The binder covered a patch where two parts of its target, an archaeal 8-oxo-dGTP diphosphatase, lie side by side: the edge of a β-sheet, and the short helices and loops near the C-terminus. The starting design was a helical minibinder of 94 residues. Structures and binding effects alike were computed rather than measured, so they may be mistaken.

Target: MEEYPVLVAAAIIVSGGKVLVSRKHEDSRFGPGKWEFPGGKVDFGEHPEASVRRELNEELGIDVETGPLYEILSHVYEIGGEKRHVVILFYLCRIVDGTPSSLESQEFAWVDRTELGSLSFVEGDLPIVDMLQNDSGVWSIRGQDRKI

Starting binder: HEESEEEIEEAVEEIVDRVLAELAAQGFSERAQRRVRSYLLFFLPELLAQYPLDFDDFFEAALKAAQAWLRPRRSPHKSLGWYLEDYLEQAAEQ

Co-folded model of the target and the binder:
Amino acid sequence: MEEYPVLVAAAIIVSGGKVLVSRKHEDSRFGPGKWEFPGGKVDFGEHPEASVRRELNEELGIDVETGPLYEILSHVYEIGGEKRHVVILFYLCRIVDGTPSSLESQEFAWVDRTELGSLSFVEGDLPIVDMLQNDSGVWSIRGQDRKI
Amino acid sequence: HEESEEEIEEAVEEIVDRVLAELAAQGFSERAQRRVRSYLLFFLPELLAQYPLDFDDFFEAALKAAQAWLRPRRSPHKSLGWYLEDYLEQAAEQ
Repeated sequence: MEEYPVLVAAAIIVSGGKVLVSRKHEDSRFGPGKWEFPGGKVDFGEHPEASVRRELNEELGIDVETGPLYEILSHVYEIGGEKRHVVILFYLCRIVDGTPSSLESQEFAWVDRTELGSLSFVEGDLPIVDMLQNDSGVWSIRGQDRKI
Repeated sequence: HEESEEEIEEAVEEIVDRVLAELAAQGFSERAQRRVRSYLLFFLPELLAQYPLDFDDFFEAALKAAQAWLRPRRSPHKSLGWYLEDYLEQAAEQ
């Protein structure tokens, strides 16, 4: 078996001064009950932008437009002696249709910049949380409300 | 005022085109230009309505932000959006 990193694409969506985050199930292998940015594994043959669009539709029932690649993170999780190397591509995204609803039984929330620091995030996402805390430009995004 | 969205889009495209032309003249790669284009198209529509600045001020701020963002970073990591807002705030305080 070849040992390659798992490639993940995730969305940073800010609307009305809040960012969309989701909570991992309590029975998850990696970070049970911890918060993360919504997204998922990139399927074979799939562009990471398509992966994030697909995952957001499947998990939350929304259609998103992908913007720029915000950051790439690399993290190695260890559970029970097993290691999992994850490379995560974070895209700034905008909702173009729909309103988030929990379609895969995961909890989700819109949290403001201040509330973001009070959530327990998976370790691999902590650098993005820090970057967002220091990036006032992202928090100026109005998102879907701008179109009304 | 619904026509303001079309006016915003036209202004954004013009600012972006001018910034990219200047970056090209300064020798920045096509890849750097595409990255700047993607960011400016994402952030400028949100910011044009928030600052009482004219076109030349937005162009200058966007160009300076792109130049600052493309330089080797020392630390911490900052997005082009951060630089853009920083320069727009400076311009608005003058």

The binder's helix 2 lay across target residues Pro68, Leu92 to Arg94 and Gly137 to Arg142, while helix 4 and the loop before it met the target's Tyr70 and Met131 to Gly137. Each trial substituted binder residues in the reference, meaning the best design up to that point.

Trial 1, Phe43Gln+Glu46Ala, changed helix 2. Phe43 had rested on the target's Leu92, Gly137, Val138 and Ile141, while Glu46 had formed a salt bridge with Arg94, touched Ile141 and hydrogen-bonded to the Arg142 backbone. Predicted affinity fell sharply, and the complex could not be modelled reliably. Losing nonpolar cover and a charge pair could each have been costly, but their effects were not separated.

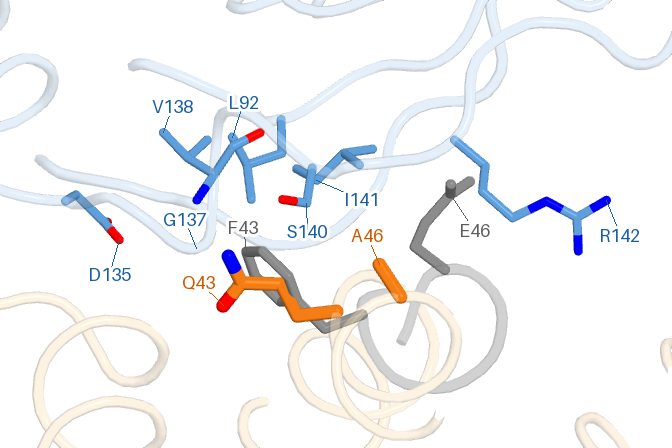
Phe43Gln+Glu46Ala near target Leu92, Val138, Ile141 and Arg142, with old side chains gray, new ones orange and target residues blue. Dashes in these pictures mark polar contacts in a single prediction; the text goes by what most predictions agree on, which may be fewer bonds.

Trial 2 was Glu5Asn+Phe42Ile. Glu5, in helix 1, had only grazed the target's Lys147. Phe42, in helix 2, had lain against target Gly67, Pro68, Leu92 to Arg94 and Ile141, with a backbone hydrogen bond to Arg94. Computed binding went far down, leaving no dependable binding geometry. Position 42 was the likelier cause, since a short, branched isoleucine cannot span the surface that a flat ring covers.

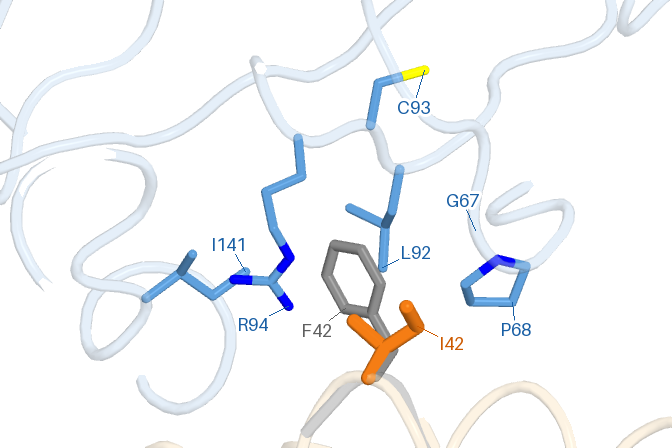
Phe42Ile, overlaid on the reference's pose, with target Pro68, Leu92, Arg94 and Ile141.

In trial 3, Ala49Glu replaced a helix 2 residue that had no lasting contact with the target. Predicted affinity held level. Glu49 also stayed clear, which probably explained the tolerance. New contacts from binder Gln50 to target Arg142 and binder Trp82 to target Ser136 brought no evident benefit, and the starting design remained the reference.

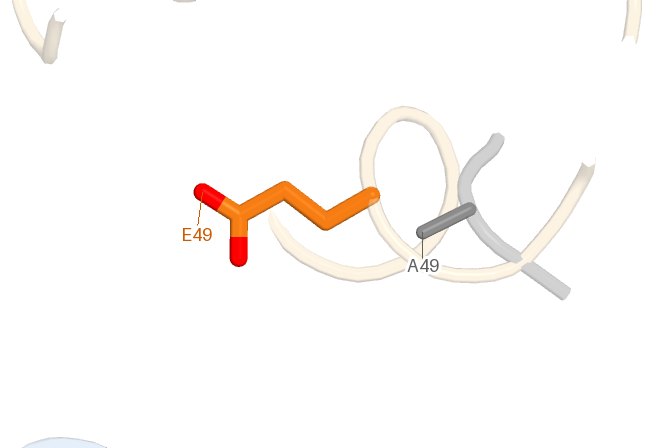
Ala49Glu, with no target residue near enough to be drawn.

Trial 4 combined Glu46Asp+Lys78Val. Glu46 had engaged the target's Arg94, Ile141 and Arg142, whereas Lys78, in the loop before helix 4, had no consistent partner. The pair was expected to enhance affinity greatly and became the reference. Asp46 kept the salt bridge and touched Arg142, though it lost Ile141 and the backbone hydrogen bond. Val78 settled against target Asn134 and Asp135. This added packing by a compact side chain was a plausible source of the gain, although neither substitution was tested alone here.

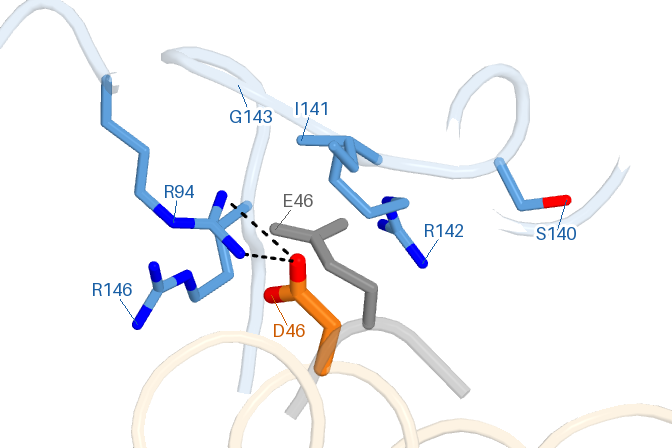
Glu46Asp beside target Arg94, Ile141, Arg142 and Arg146.

Trial 5, Tyr39Ala+Asp46Trp, altered the helix 2 residues that had touched the target's Pro68 and its Arg94 and Arg142, respectively. It was predicted to diminish binding severely, and no trustworthy arrangement of the two proteins emerged. Alanine may have uncovered the proline, or the bulky, uncharged tryptophan may have fitted poorly between the arginines.

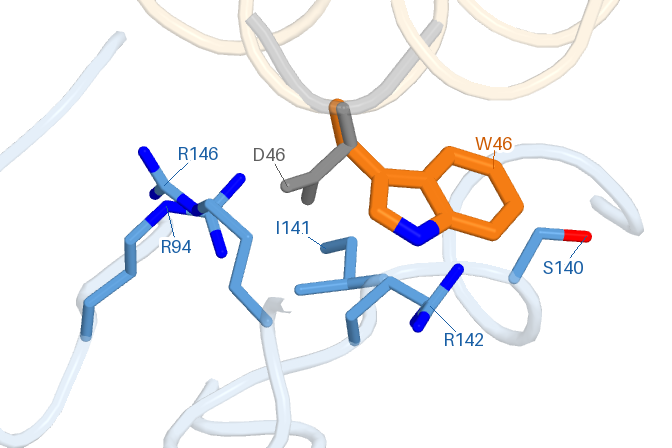
Asp46Trp, overlaid on the reference's pose, with target Arg94, Ile141 and Arg142.

Trial 6 made Trp82His+Glu85Leu in helix 4. In the reference, Trp82 had touched target Asp135 and Ser136, hydrogen-bonding to the latter, and Glu85 had hydrogen-bonded to target Ser140. Computed binding went up, and both substitutions were carried forward. His82 hydrogen-bonded to the backbone of Asn134 and Ser136 while still touching Asp135, and Leu85 covered Ser136, Gly137 and Ser140. A small polar ring seemed suited to the exposed backbone, and leucine to the surface over these small residues, though the credit could not be divided.

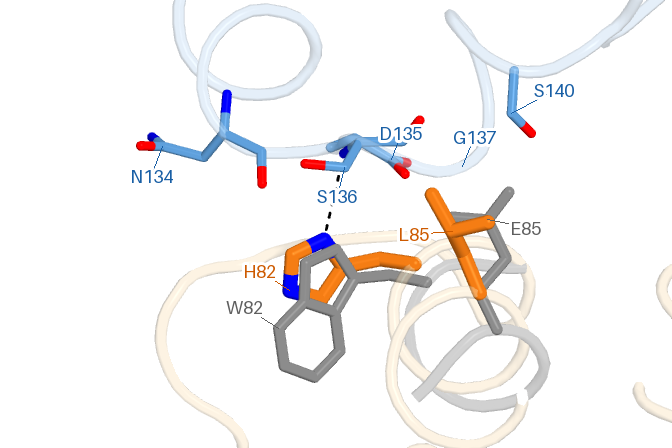
Trp82His+Glu85Leu against target Asn134 to Gly137 and Ser140.

Trial 7 was Ala49Asp+Ser79Val. Ala49 had been free of the target, while the loop residue Ser79 had touched target Tyr70 and hydrogen-bonded to Asp135 through both side chain and backbone. Predicted affinity fell steeply. Asp49 gained a salt bridge with target Arg142, but Val79 merely touched Asp135, and the binder's Val78 and His82 lost contacts too. The missing hydroxyl probably loosened the whole loop by more than the new charge pair could repay.

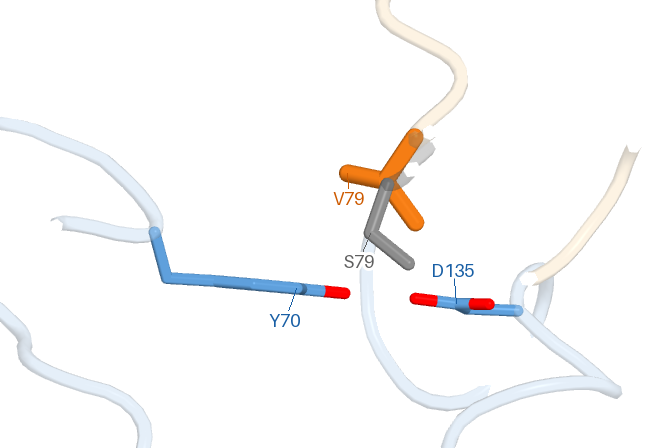
Ser79Val next to target Tyr70 and Asp135.

In trial 8, Leu47Ala+Val78Pro replaced a helix 2 leucine that had brushed target Ser140 and the valine lying on Asn134 and Asp135. Computed binding hardly moved, so the reference stood. Ala47 made no regular contact, Pro78 retained Asp135, and the binder's Gln50 and Leu85 let go of Ser140. Proline apparently served as another compact, nonpolar residue at position 78.

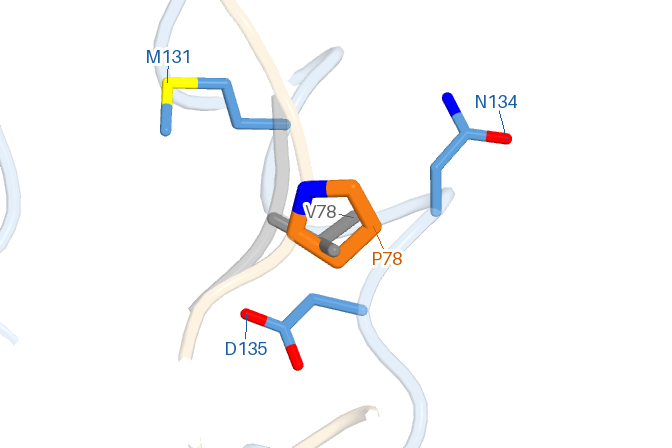
Val78Pro with target Met131, Asn134 and Asp135.

Trial 9 introduced Asp46Ser+Gly81Thr. In this reference Asp46 had touched target Ile141 and no longer showed the Arg94 salt bridge, while Gly81, in helix 4, had skimmed Asp135 and Gly137. Predicted affinity was essentially unchanged, and neither substitution was kept. Ser46 hydrogen-bonded to the Arg142 backbone. Thr81 reached Gly137, Val138 and Ile141 and hydrogen-bonded to the Val138 backbone, but the binder's Phe42 and Phe43 lost contacts with those same residues. Threonine seemed to take over surface that was already covered.

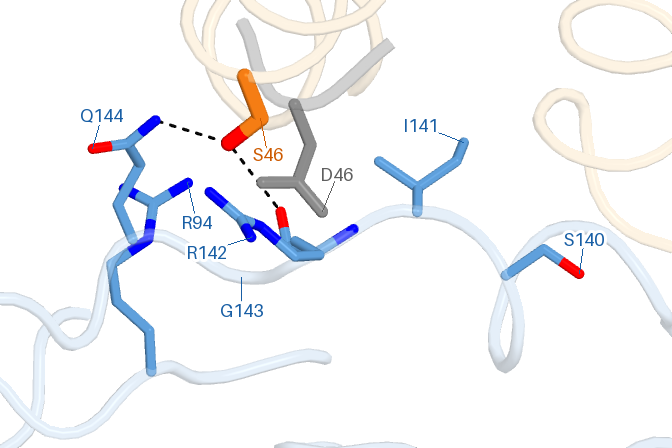
Asp46Ser near target Arg94 and Ser140 to Gln144.

Trial 10, Leu47Ile+Gly81Tyr, changed two residues with only glancing contacts, Leu47 at target Ser140 and Gly81 at Asp135 and Gly137. It was expected to reduce affinity and was dropped. Ile47 stayed off the target, while Tyr81 lay on Leu92, Gly137 and Ile141. Again the binder's Phe42 lost Ile141, and Phe43 lost Gly137 and Val138. The larger ring probably crowded the phenylalanines at greater cost than threonine had.

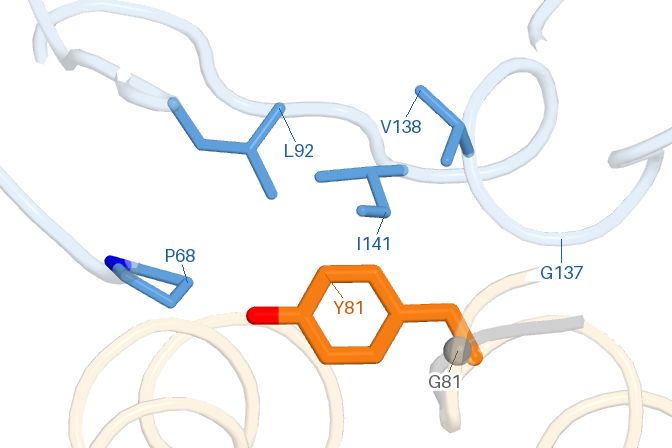
Gly81Tyr among target Pro68, Leu92, Gly137, Val138 and Ile141.

Trial 11 tested Phe43Ile alone, at the ring that had covered target Leu92, Gly137, Val138 and Ile141. Computed binding went down by a wide margin. Ile43 scarcely reached Gly137 and Ile141, and farther away the binder's Ser38 and Val78 lost their target contacts. Being hydrophobic was evidently not enough, and the reach and flat shape of phenylalanine appeared to seat the binder as a whole.

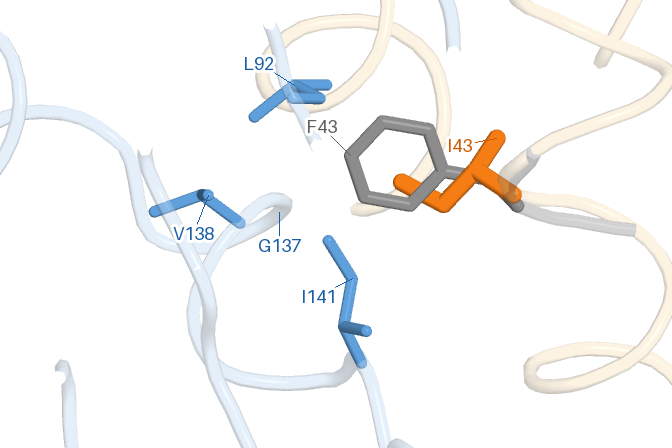
Phe43Ile facing target Leu92, Gly137, Val138 and Ile141.

Trial 12 put Gly81Lys at the position that had lightly touched target Asp135 and Gly137. The substitution was predicted to diminish binding drastically, and the binder could not be placed with confidence. Threonine and tyrosine here had pointed into the nonpolar patch around target Ile141, so lysine would probably have brought both bulk and an unpaired charge into a tight space.

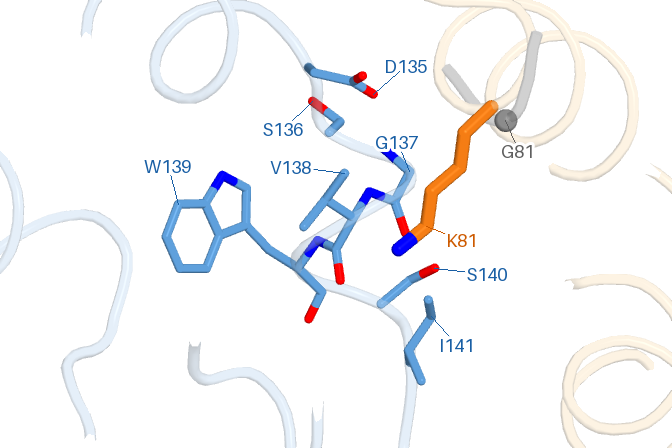
Gly81Lys, overlaid on the reference's pose, with target Asp135 to Ile141.

Trial 13 was Ile8Phe+Leu85Phe. Ile8, in helix 1, had been away from the interface, and Leu85 had covered target Ser136, Gly137 and Ser140. Predicted affinity stayed about where it was, and the reference was retained. Phe8 found no partner, and Phe85 covered the same residues as leucine, suggesting that extra size had little to add there.

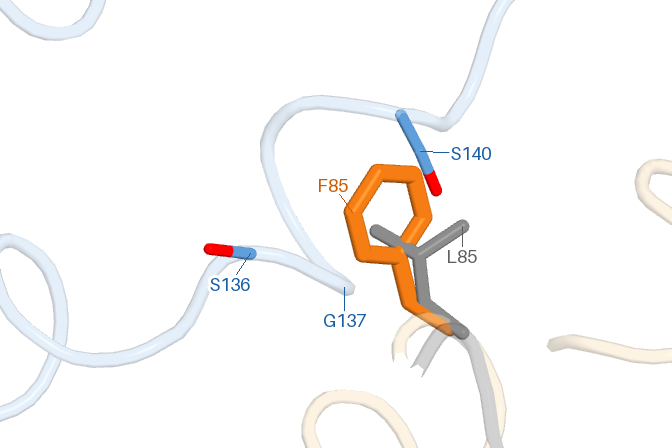
Leu85Phe over target Ser136, Gly137 and Ser140.

In trial 14, His77Lys replaced a loop residue that had leaned on the target's Met131. This single substitution was predicted to boost binding and gave the new reference. Lys77 kept Met131 and added packing and a salt bridge with target Glu71, although binder Gln50 lost its contact with Arg142. Lysine's long carbon chain could lie along the methionine while carrying a positive charge to the glutamate, which likely accounted for the gain.

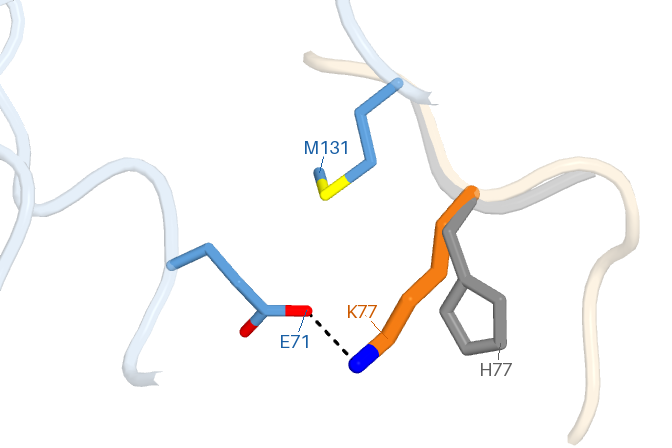
His77Lys beside target Glu71 and Met131.

Trial 15, Asp46Glu, restored the starting residue where aspartate had touched target Ile141 and hydrogen-bonded to the backbone of Arg142 and Gly143. Computed binding was much the same, and aspartate stayed. Glu46 preserved those interactions and added a salt bridge with target Arg146, perhaps too exposed to matter. The near tie hinted that Val78 had supplied most of the gain in trial 4, though the surrounding design had since changed.

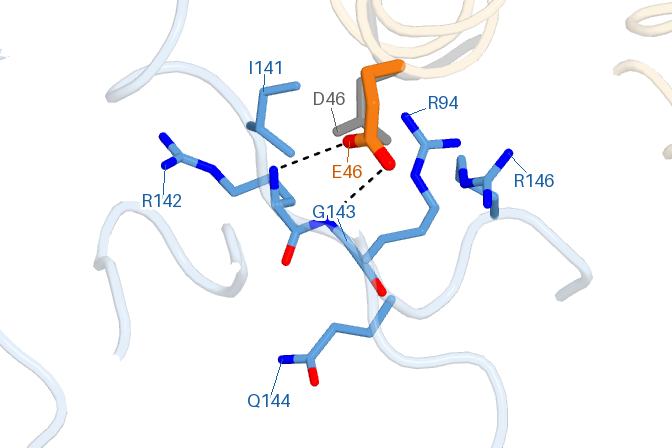
Asp46Glu with target Arg94, Ile141 to Gln144 and Arg146.

Trial 16 paired Phe42Tyr+Tyr51Phe. Phe42 had lain on target Pro68 and Leu92 to Arg94, and the loop residue Tyr51 had made no persistent contact. Predicted affinity neither rose nor fell appreciably, leaving the reference in place. Tyr42 kept the old contacts, touched Ile141 and hydrogen-bonded to the Cys93 backbone, while Phe51 remained unengaged. The ring seemed to be what counted, with the new hydrogen bond perhaps only offsetting the water stripped from the hydroxyl.

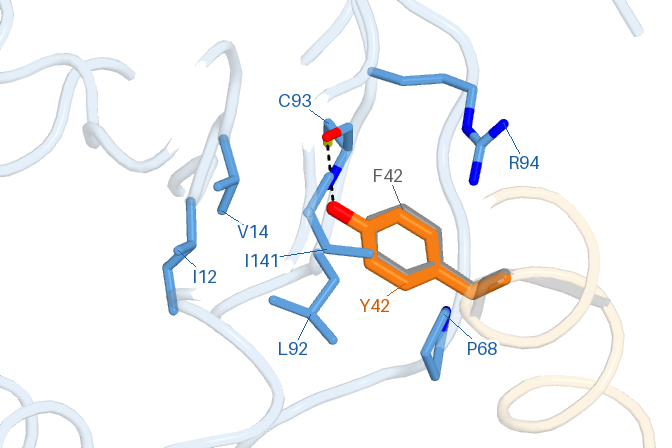
Phe42Tyr near target Pro68, Leu92 to Arg94 and Ile141.

Trial 17 was Tyr39Asp+His82Ile. Tyr39 had rested on target Pro68, and His82 had touched Asp135 and hydrogen-bonded to the backbone of Asn134 and Ser136. The pair was expected to reduce affinity markedly. Asp39 still met Pro68, but Ile82 only touched Ser136, and the binder's Val78 and Ser79 lost Asn134 and Tyr70, respectively. Isoleucine could not supply histidine's hydrogen bonds, and a carboxylate was probably a poor partner for proline, so either could have contributed.

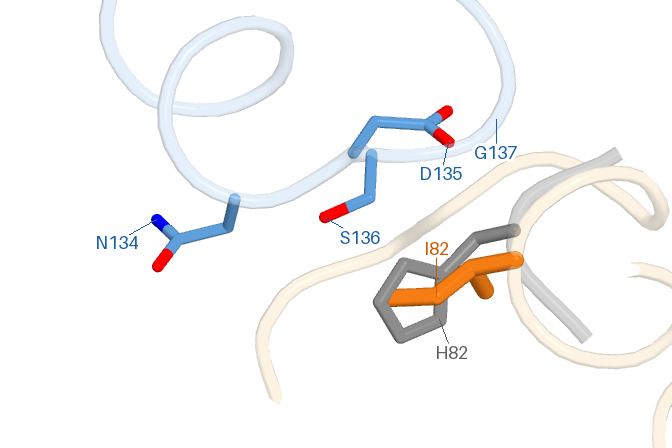
His82Ile with target Asn134 to Gly137.

Trial 18, Phe42Tyr+Lys77Tyr, changed the ring on target Pro68 and Leu92 to Arg94 together with the lysine on Glu71 and Met131. Computed binding went down, and the variant was set aside. Tyr42 behaved as before, while Tyr77 held only Met131, and binder His82 lost Asn134 and Asp135. Since Tyr42 had been tolerated in trial 16, the loss most likely arose at position 77, where the salt bridge was gone.

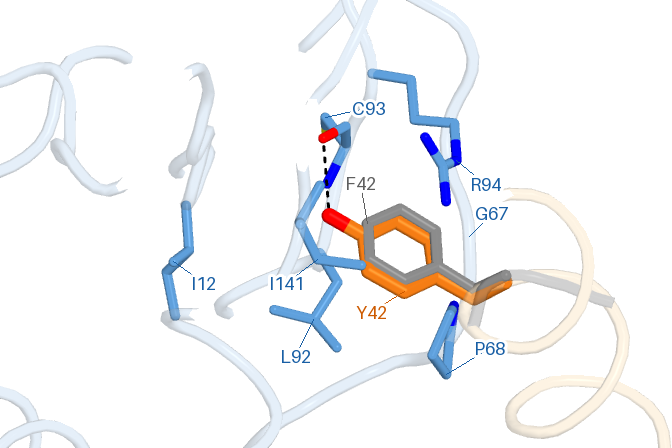
Phe42Tyr with target Gly67, Pro68, Leu92 to Arg94 and Ile141.

The best design overall came from trial 14 and carried Glu46Asp+His77Lys+Lys78Val+Trp82His+Glu85Leu. Its predicted affinity was far above that of the start, and its interface was modelled with confidence.

Final binder: HEESEEEIEEAVEEIVDRVLAELAAQGFSERAQRRVRSYLLFFLPDLLAQYPLDFDDFFEAALKAAQAWLRPRRSPKVSLGHYLLDYLEQAAEQ

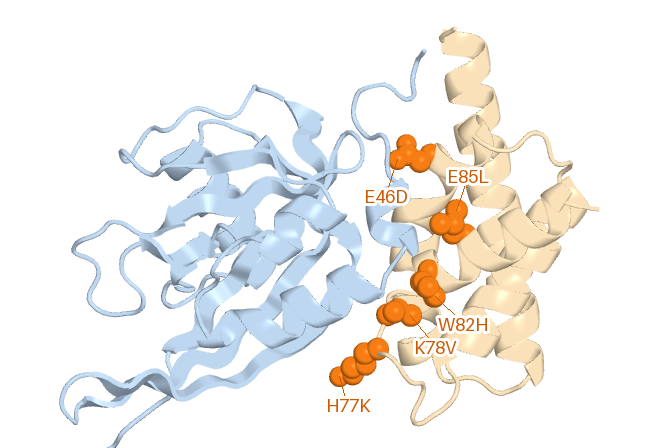
The final complex, with the target pale blue, the binder pale orange and the side chains that differ from the start as orange spheres.

The predictions favored an aromatic core on the binder's helix 2: phenylalanine or tyrosine at 42 over target Pro68 and Leu92 to Arg94, and phenylalanine at 43 over Leu92, Val138 and Ile141. Tyr39 beside Pro68 also seemed worth keeping, though it was never changed alone. Position 46 accepted aspartate, glutamate or serine, polar residues able to hydrogen-bond to the target's backbone around Arg142.

In the binder's loop and helix 4, they favored lysine at 77 for target Glu71 and Met131, valine or proline at 78 and serine at 79 for Asp135, histidine at 82 for the backbone of Asn134 and Ser136, and leucine or phenylalanine at 85 over Gly137. Position 81 did best with glycine or threonine. The changes to avoid, on these predictions, were isoleucine in place of either core ring, bulk or positive charge at 81, and nonpolar replacements for the hydrogen-bonding residues at 46, 79 and 82, although much of that evidence came from paired substitutions.